Side-chain preferences of a minibinder against a phage gp6-like connector protein

The surface that the binder covers on its target, a phage gp6-like head-tail connector protein from Clostridia, is a patch of helix and loop where aromatic side chains lie among charged ones. The 83-residue minibinder meets it with its second and third helices and the loop between them.

Target sequence: MAYATYDFYQESFGGNAISQADFDRFAKRASEYLDLVTHGRAAFYWDDEDLVKKACCAVAEAIKINEEGGGVVAESVGKITRNYAAGITNTPNEEERLSIAVCRYLLPTGLLYLGV

Starting binder sequence: MSPRLRSILESLVEIAVDTLATSEGESPEEARLRMMFRAIDFVVANGAREESEESRAAIRRMLRGIQRDFLRELARQQARRRQ

Folding the sequences together gives this model.
Amino acid sequence: MAYATYDFYQESFGGNAISQADFDRFAKRASEYLDLVTHGRAAFYWDDEDLVKKACCAVAEAIKINEEGGGVVAESVGKITRNYAAGITNTPNEEERLSIAVCRYLLPTGLLYLGV
Amino acid sequence: MSPRLRSILESLVEIAVDTLATSEGESPEEARLRMMFRAIDFVVANGAREESEESRAAIRRMLRGIQRDFLRELARQQARRRQ
Repeated sequence: MAYATYDFYQESFGGNAISQADFDRFAKRASEYLDLVTHGRAAFYWDDEDLVKKACCAVAEAIKINEEGGGVVAESVGKITRNYAAGITNTPNEEERLSIAVCRYLLPTGLLYLGV
Repeated sequence: MSPRLRSILESLVEIAVDTLATSEGESPEEARLRMMFRAIDFVVANGAREESEESRAAIRRMLRGIQRDFLRELARQQARRRQ
């Protein structure tokens, strides 16, 4: 299940970077990422449900860019990968893109609080 | 209501009561946020994400109701302190 539908993406978020055919795939991955960074809280947040939906859309677009930008990003990543030999799954640019997308919509909610 | 949902509701009431009782020195918004995240963390820890859509919807309704009641009682408490 994804936090945002394609209709919400197109009409409320105003997104145009992901086709209808691909949206569910990216939105599902985005929703998994939101569950990770919110420690499962996003599913029950009620103050402004549109913030979670918009975060899902923004992260879905960021994931698509990370996946599709590999050719150009891969050339840059060659230098950057040498700096991340510690086993990081995303490059810093990829992780930064995801973080910006999440923070834009979820920073004011408190959902990102780490009780660790 | 099912026994499981009743148990969740009873625990949510306890969280709200405890949060109210320990709210001295907090603004109303600080207390509301603390109550909200305590309640959400409780239902997540209790496996609410794995429930049916019907059960999840019921839990969300319970969370909203508990917040409404919490805010009403918090306002009464704040008013008594100003007296």

All structures and outcomes here are computed by a predictive model, and none is measured in an assay. Each variant is built from and compared with the reference, the best design so far.

The first variant combines L63R and R64M in helix 3, and predicted binding worsens sharply. In the reference, Leu63 rests against the target's Phe44 and Trp46, while Arg64 touches Trp46 and pairs with target Glu49. The variant has no reliable placement. A charge beside the rings or the missing salt bridge could be responsible.

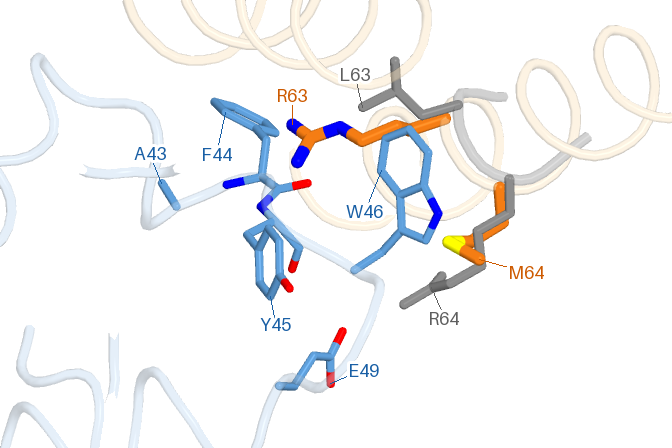
L63R and R64M overlaid on the reference pose, with old side chains in gray, new ones in orange, and target residues including Phe44, Trp46 and Glu49 in blue. These views use one predicted model apiece and draw its polar contacts as dashes; only those that persist from model to model count as bonds in the text.

Against the reference, the R32A variant is predicted to be the weaker binder. Arg32, in helix 2, forms a salt bridge with target Asp47. Alanine has neither the charge nor the reach for this, which may explain why the docking becomes uncertain.

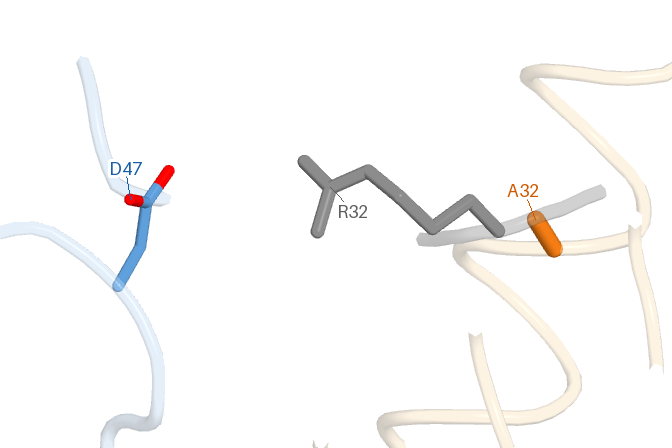
R32A beside target Asp47.

The computed effect of D41R on binding is strongly unfavorable. The binder's Asp41, in helix 2, pairs with the target's Arg41. Reversing the charge presumably turns attraction into repulsion, and no dependable bound arrangement emerges.

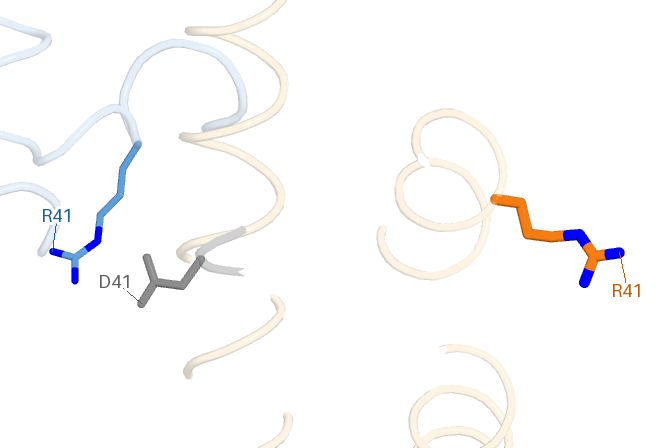
D41R overlaid on the reference pose, with target Arg41.

With A48M and R49V in the binder's loop, predicted binding falls steeply. Ala48 touches target Phe44, while Arg49 pairs with target Asp35 and lies along Gly40, Ala43 and Phe44. Valine cannot supply that salt bridge, but the complex is poorly defined, and this variant alone cannot separate the mutations.

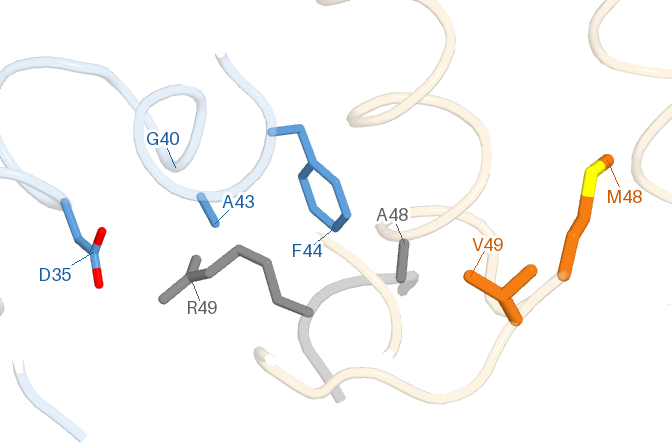
A48M and R49V overlaid on the reference pose, with target Asp35, Gly40, Ala43 and Phe44.

Compared with the reference, V44E is expected to bind far more weakly. The binder's Val44, in helix 2, sits against the target's Phe44. Glutamate would probably have to shed water to occupy this nonpolar site, and the model finds no convincing fit.

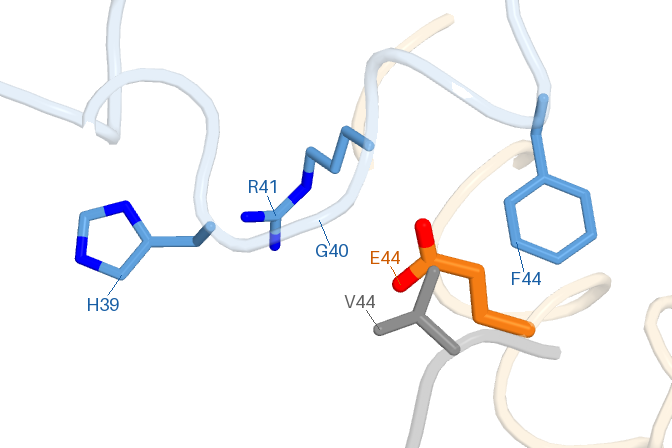
V44E with target His39, Gly40, Arg41 and Phe44.

A48E has an unfavorable effect on modelled binding. It replaces the loop's small nonpolar contact with target Phe44 by a carboxylate, leaving the binder's position in doubt. A charge plausibly suits this side of the ring poorly too.

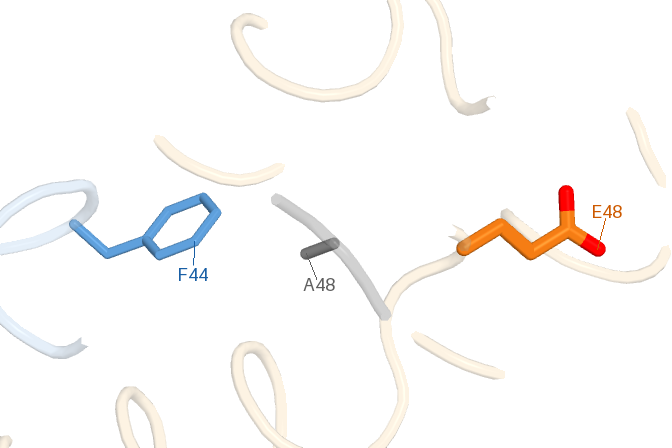
A48E overlaid on the reference pose, with target Phe44.

With F37Y in helix 2, predicted binding holds about steady. Phe37 lies against the target's Arg41, Gly110 and Leu111. Tyrosine exchanges Leu111 for Tyr113 and adds a hydrogen bond to the Gly110 backbone. Elsewhere, binder Arg32, Met36 and Leu63 lose their contacts with target Asp47, Tyr45 and Trp46, respectively. Gains and losses may cancel, and the mutation is not kept.

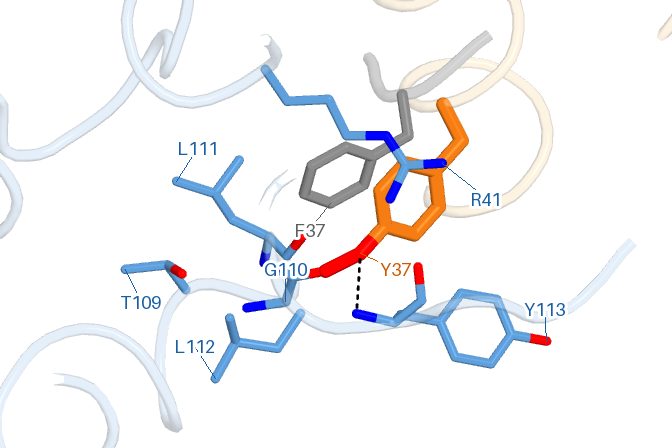
F37Y with target residues including Arg41, Gly110, Leu111 and Tyr113.

The variant carrying A48M and R49W is predicted to be a much weaker binder than the reference. Tryptophan offers a broad nonpolar face but cannot reproduce the pairing of binder Arg49 with target Asp35. Without a trustworthy structure, that loss cannot be distinguished from crowding near target Phe44.

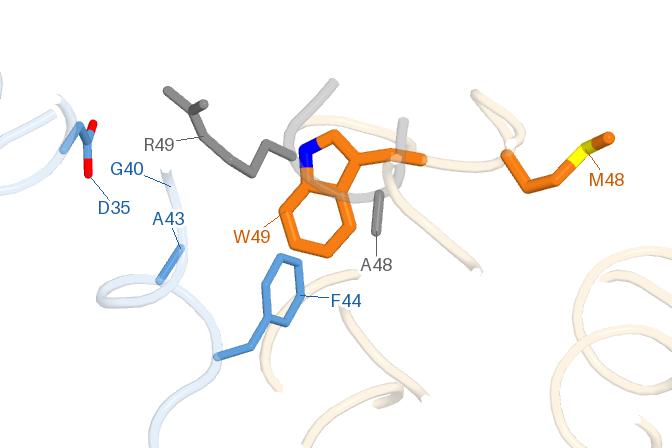
A48M and R49W overlaid on the reference pose, with target Asp35, Gly40, Ala43 and Phe44.

For D41E, the computed effect on binding is unfavorable. Glutamate keeps the charge that pairs with target Arg41, yet the binder no longer settles clearly into place. The salt bridge seems to depend on the shorter reach of aspartate.

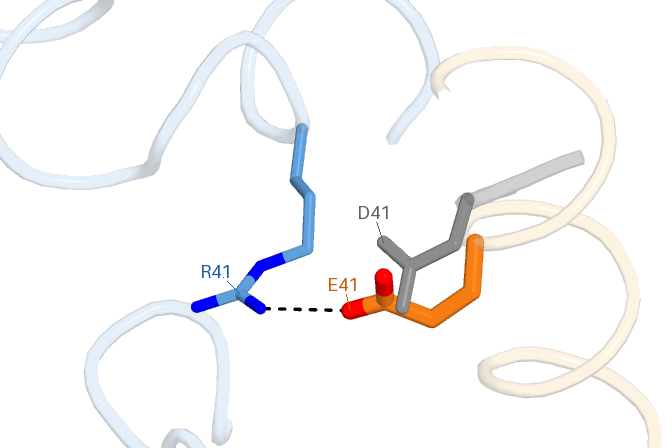
D41E beside target Arg41.

Predicted binding worsens with M36N and R49H together. Met36, in helix 2, lies across the target's Tyr45, Trp46 and Asp47, and asparagine is shorter and more polar. Histidine in the loop, mostly uncharged, is an unlikely substitute for arginine opposite target Asp35. The variant's contacts are uncertain, and either mutation could contribute.

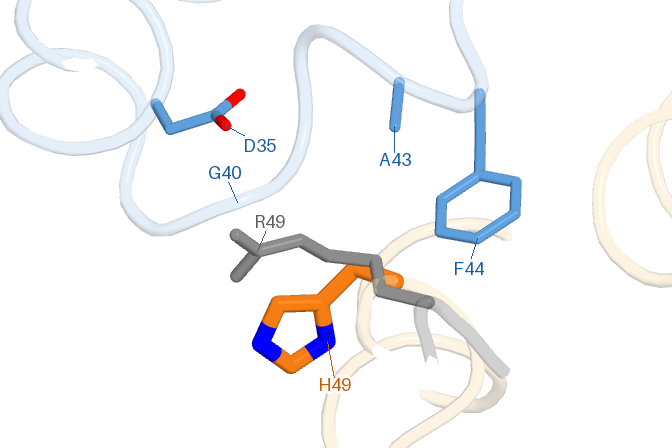
R49H with target Asp35, Gly40, Ala43 and Phe44.

Relative to the reference, A48M alone is predicted to give the stronger binder. Methionine keeps the contact with target Phe44, and its longer, flexible side chain may cover the ring more fully. The gain comes although binder Arg32 parts from target Asp47 and binder Met36 from target Tyr45. This variant becomes the reference, and it suggests that replacing Arg49 caused the losses in the earlier pairs containing A48M.

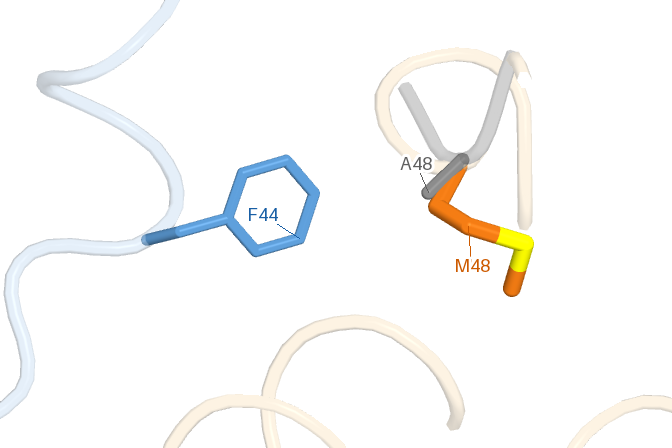
A48M beside target Phe44.

Adding I40D and R49W has a strongly unfavorable effect on computed binding. Ile40, in helix 2, nestles among the target's Arg41, Phe44 and Trp46, so aspartate would bring a charge into the middle of the aromatic patch. Tryptophan meanwhile replaces the arginine lying along target Gly40, Ala43 and Phe44. No clear binding mode results, and the cost cannot be apportioned.

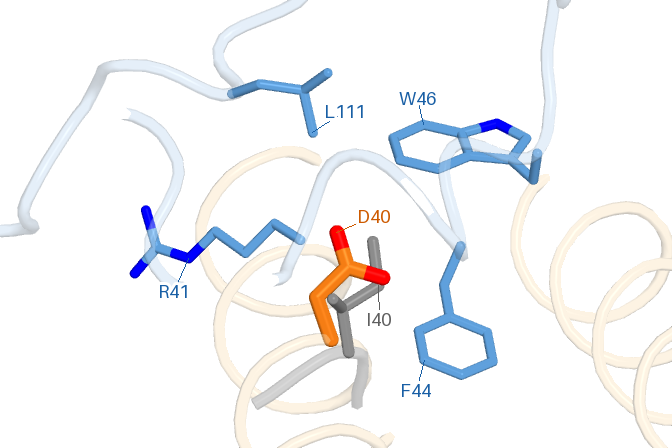
I40D overlaid on the reference pose, with target Arg41, Phe44, Trp46 and Leu111.

With P3A and F37E, predicted binding drops greatly. Pro3, in helix 1, has no persistent contact with the target, whereas Phe37 in this reference touches target Arg41, Trp46, Gly110 and Leu111. Losing that nonpolar packing is the likelier cause, although the mutations are not separated and the variant cannot be placed reliably.

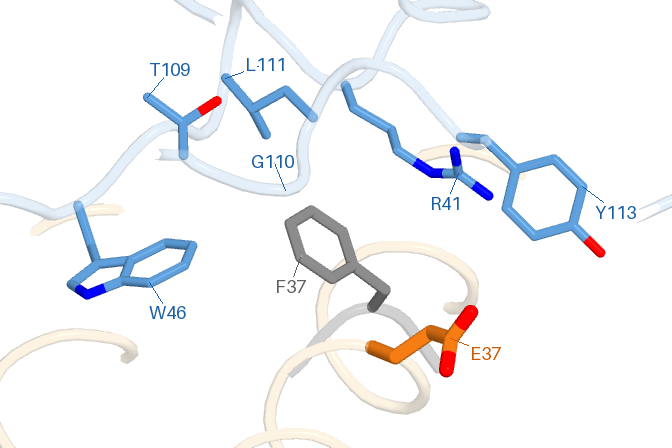
F37E with target residues including Arg41, Trp46, Gly110 and Leu111.

The V17A variant is expected to bind more strongly than the reference. Neither valine nor alanine at this helix 1 position touches the target consistently, so the contacts do not explain the gain. V17A joins A48M in the reference.

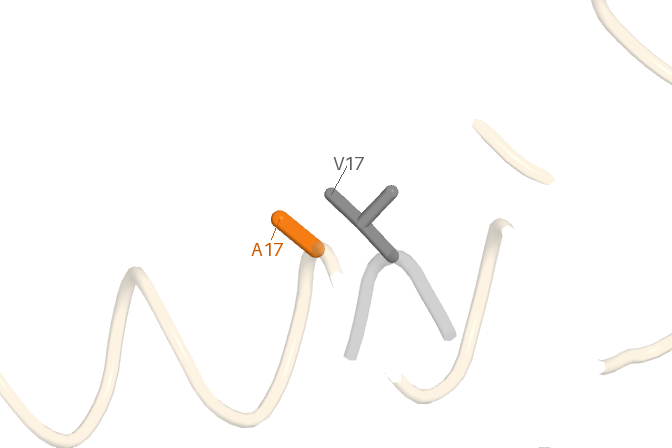
V17A, with no target residue near enough to be drawn.

The modelled effect of F37R with Q67M on binding is strongly unfavorable. Phe37 lies against target Arg41 and Leu111, but Arg37 only grazes Gly110. Met67, in helix 3, touches target Trp46 as glutamine does. Binder Val44 gains contact with target Arg41, while binder Ile40, Arg49 and Arg60 lose their links to target Phe44, Asp35 and Tyr45, respectively. Repulsion between Arg37 and target Arg41 may shift the interface, though Q67M could share the blame.

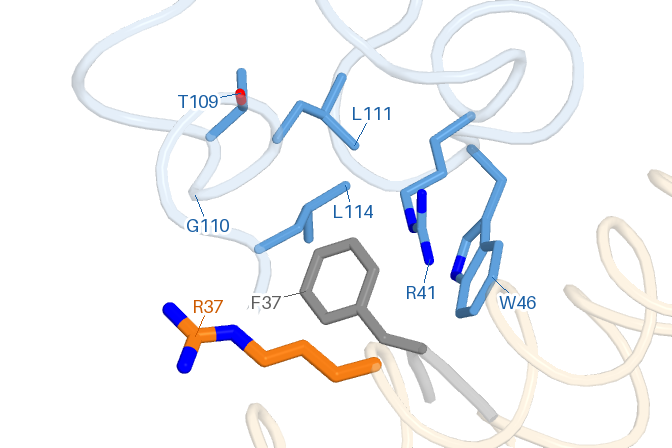
F37R with target residues including Arg41, Trp46, Gly110 and Leu111.

With F37L and I40V, predicted binding improves. Leu37 stays against target Arg41 and meets Tyr113 and Val116 in place of Leu111, while Val40 retains isoleucine's contacts with target Arg41, Phe44 and Trp46. Binder Leu33 now reaches target Gly110, although Arg60 no longer leans on target Tyr45 and Glu49, nor Gln67 on Trp46. The smaller side chains may let helix 2 seat more snugly, but neither can be credited alone. Both are kept.

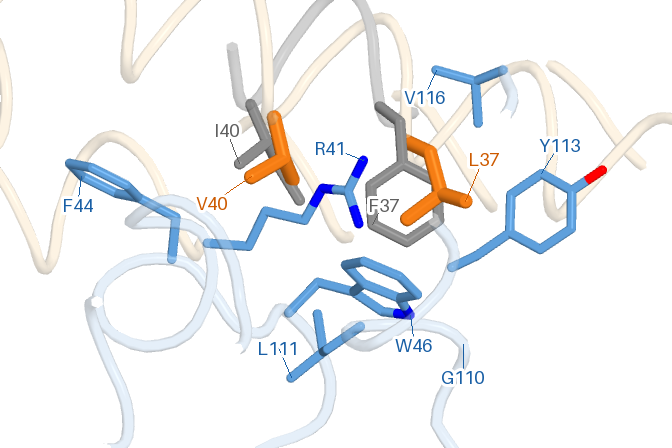
F37L and I40V with target residues including Arg41, Phe44, Trp46, Tyr113 and Val116.

The best design overall carries V17A, F37L, I40V and A48M. Its modelled interface is well defined, and it is predicted to bind far better than the starting design.

Final binder sequence: MSPRLRSILESLVEIAADTLATSEGESPEEARLRMMLRAVDFVVANGMREESEESRAAIRRMLRGIQRDFLRELARQQARRRQ

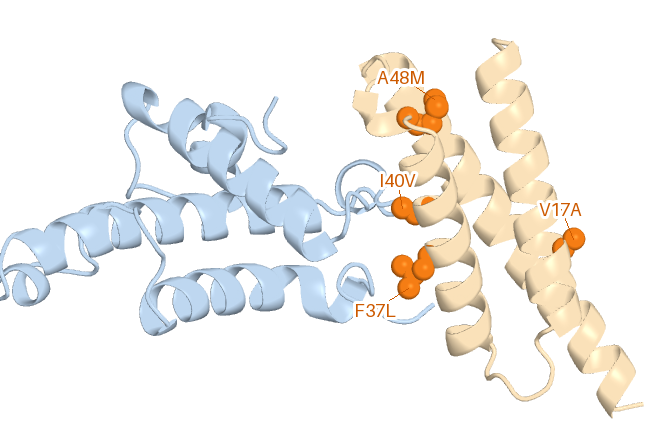
The final complex, with the target in pale blue, the binder in pale orange, and the side chains changed by V17A, F37L, I40V and A48M as orange spheres.

Taken together, the predictions favor a nonpolar cover over the target's Phe44 and Trp46. Binder Val40, Val43, Val44, Met48, Ile59 and Leu63 surround Phe44, with Arg56 and Arg60 alongside. Binder Met36 and Val40 meet Trp46, to which Arg64 and Gln67 make hydrogen bonds. Methionine is preferred to alanine at binder position 48. Position 37 appears to suit an uncharged, largely nonpolar side chain: phenylalanine and tyrosine fare alike, and leucine does better when accompanied by Val40.

Around this core, the predictions favor specific charge pairs, with aspartate at binder position 41 facing target Arg41 and arginine at 49 facing target Asp35. Binder Arg32 helps in the starting design, although its salt bridge does not persist. The changes to avoid are glutamate at binder positions 44 and 48 and a longer or positive side chain at 41. On the less direct evidence of paired mutations, the predictions also disfavor replacing Arg49 or placing a charge at binder positions 37, 40 or 63.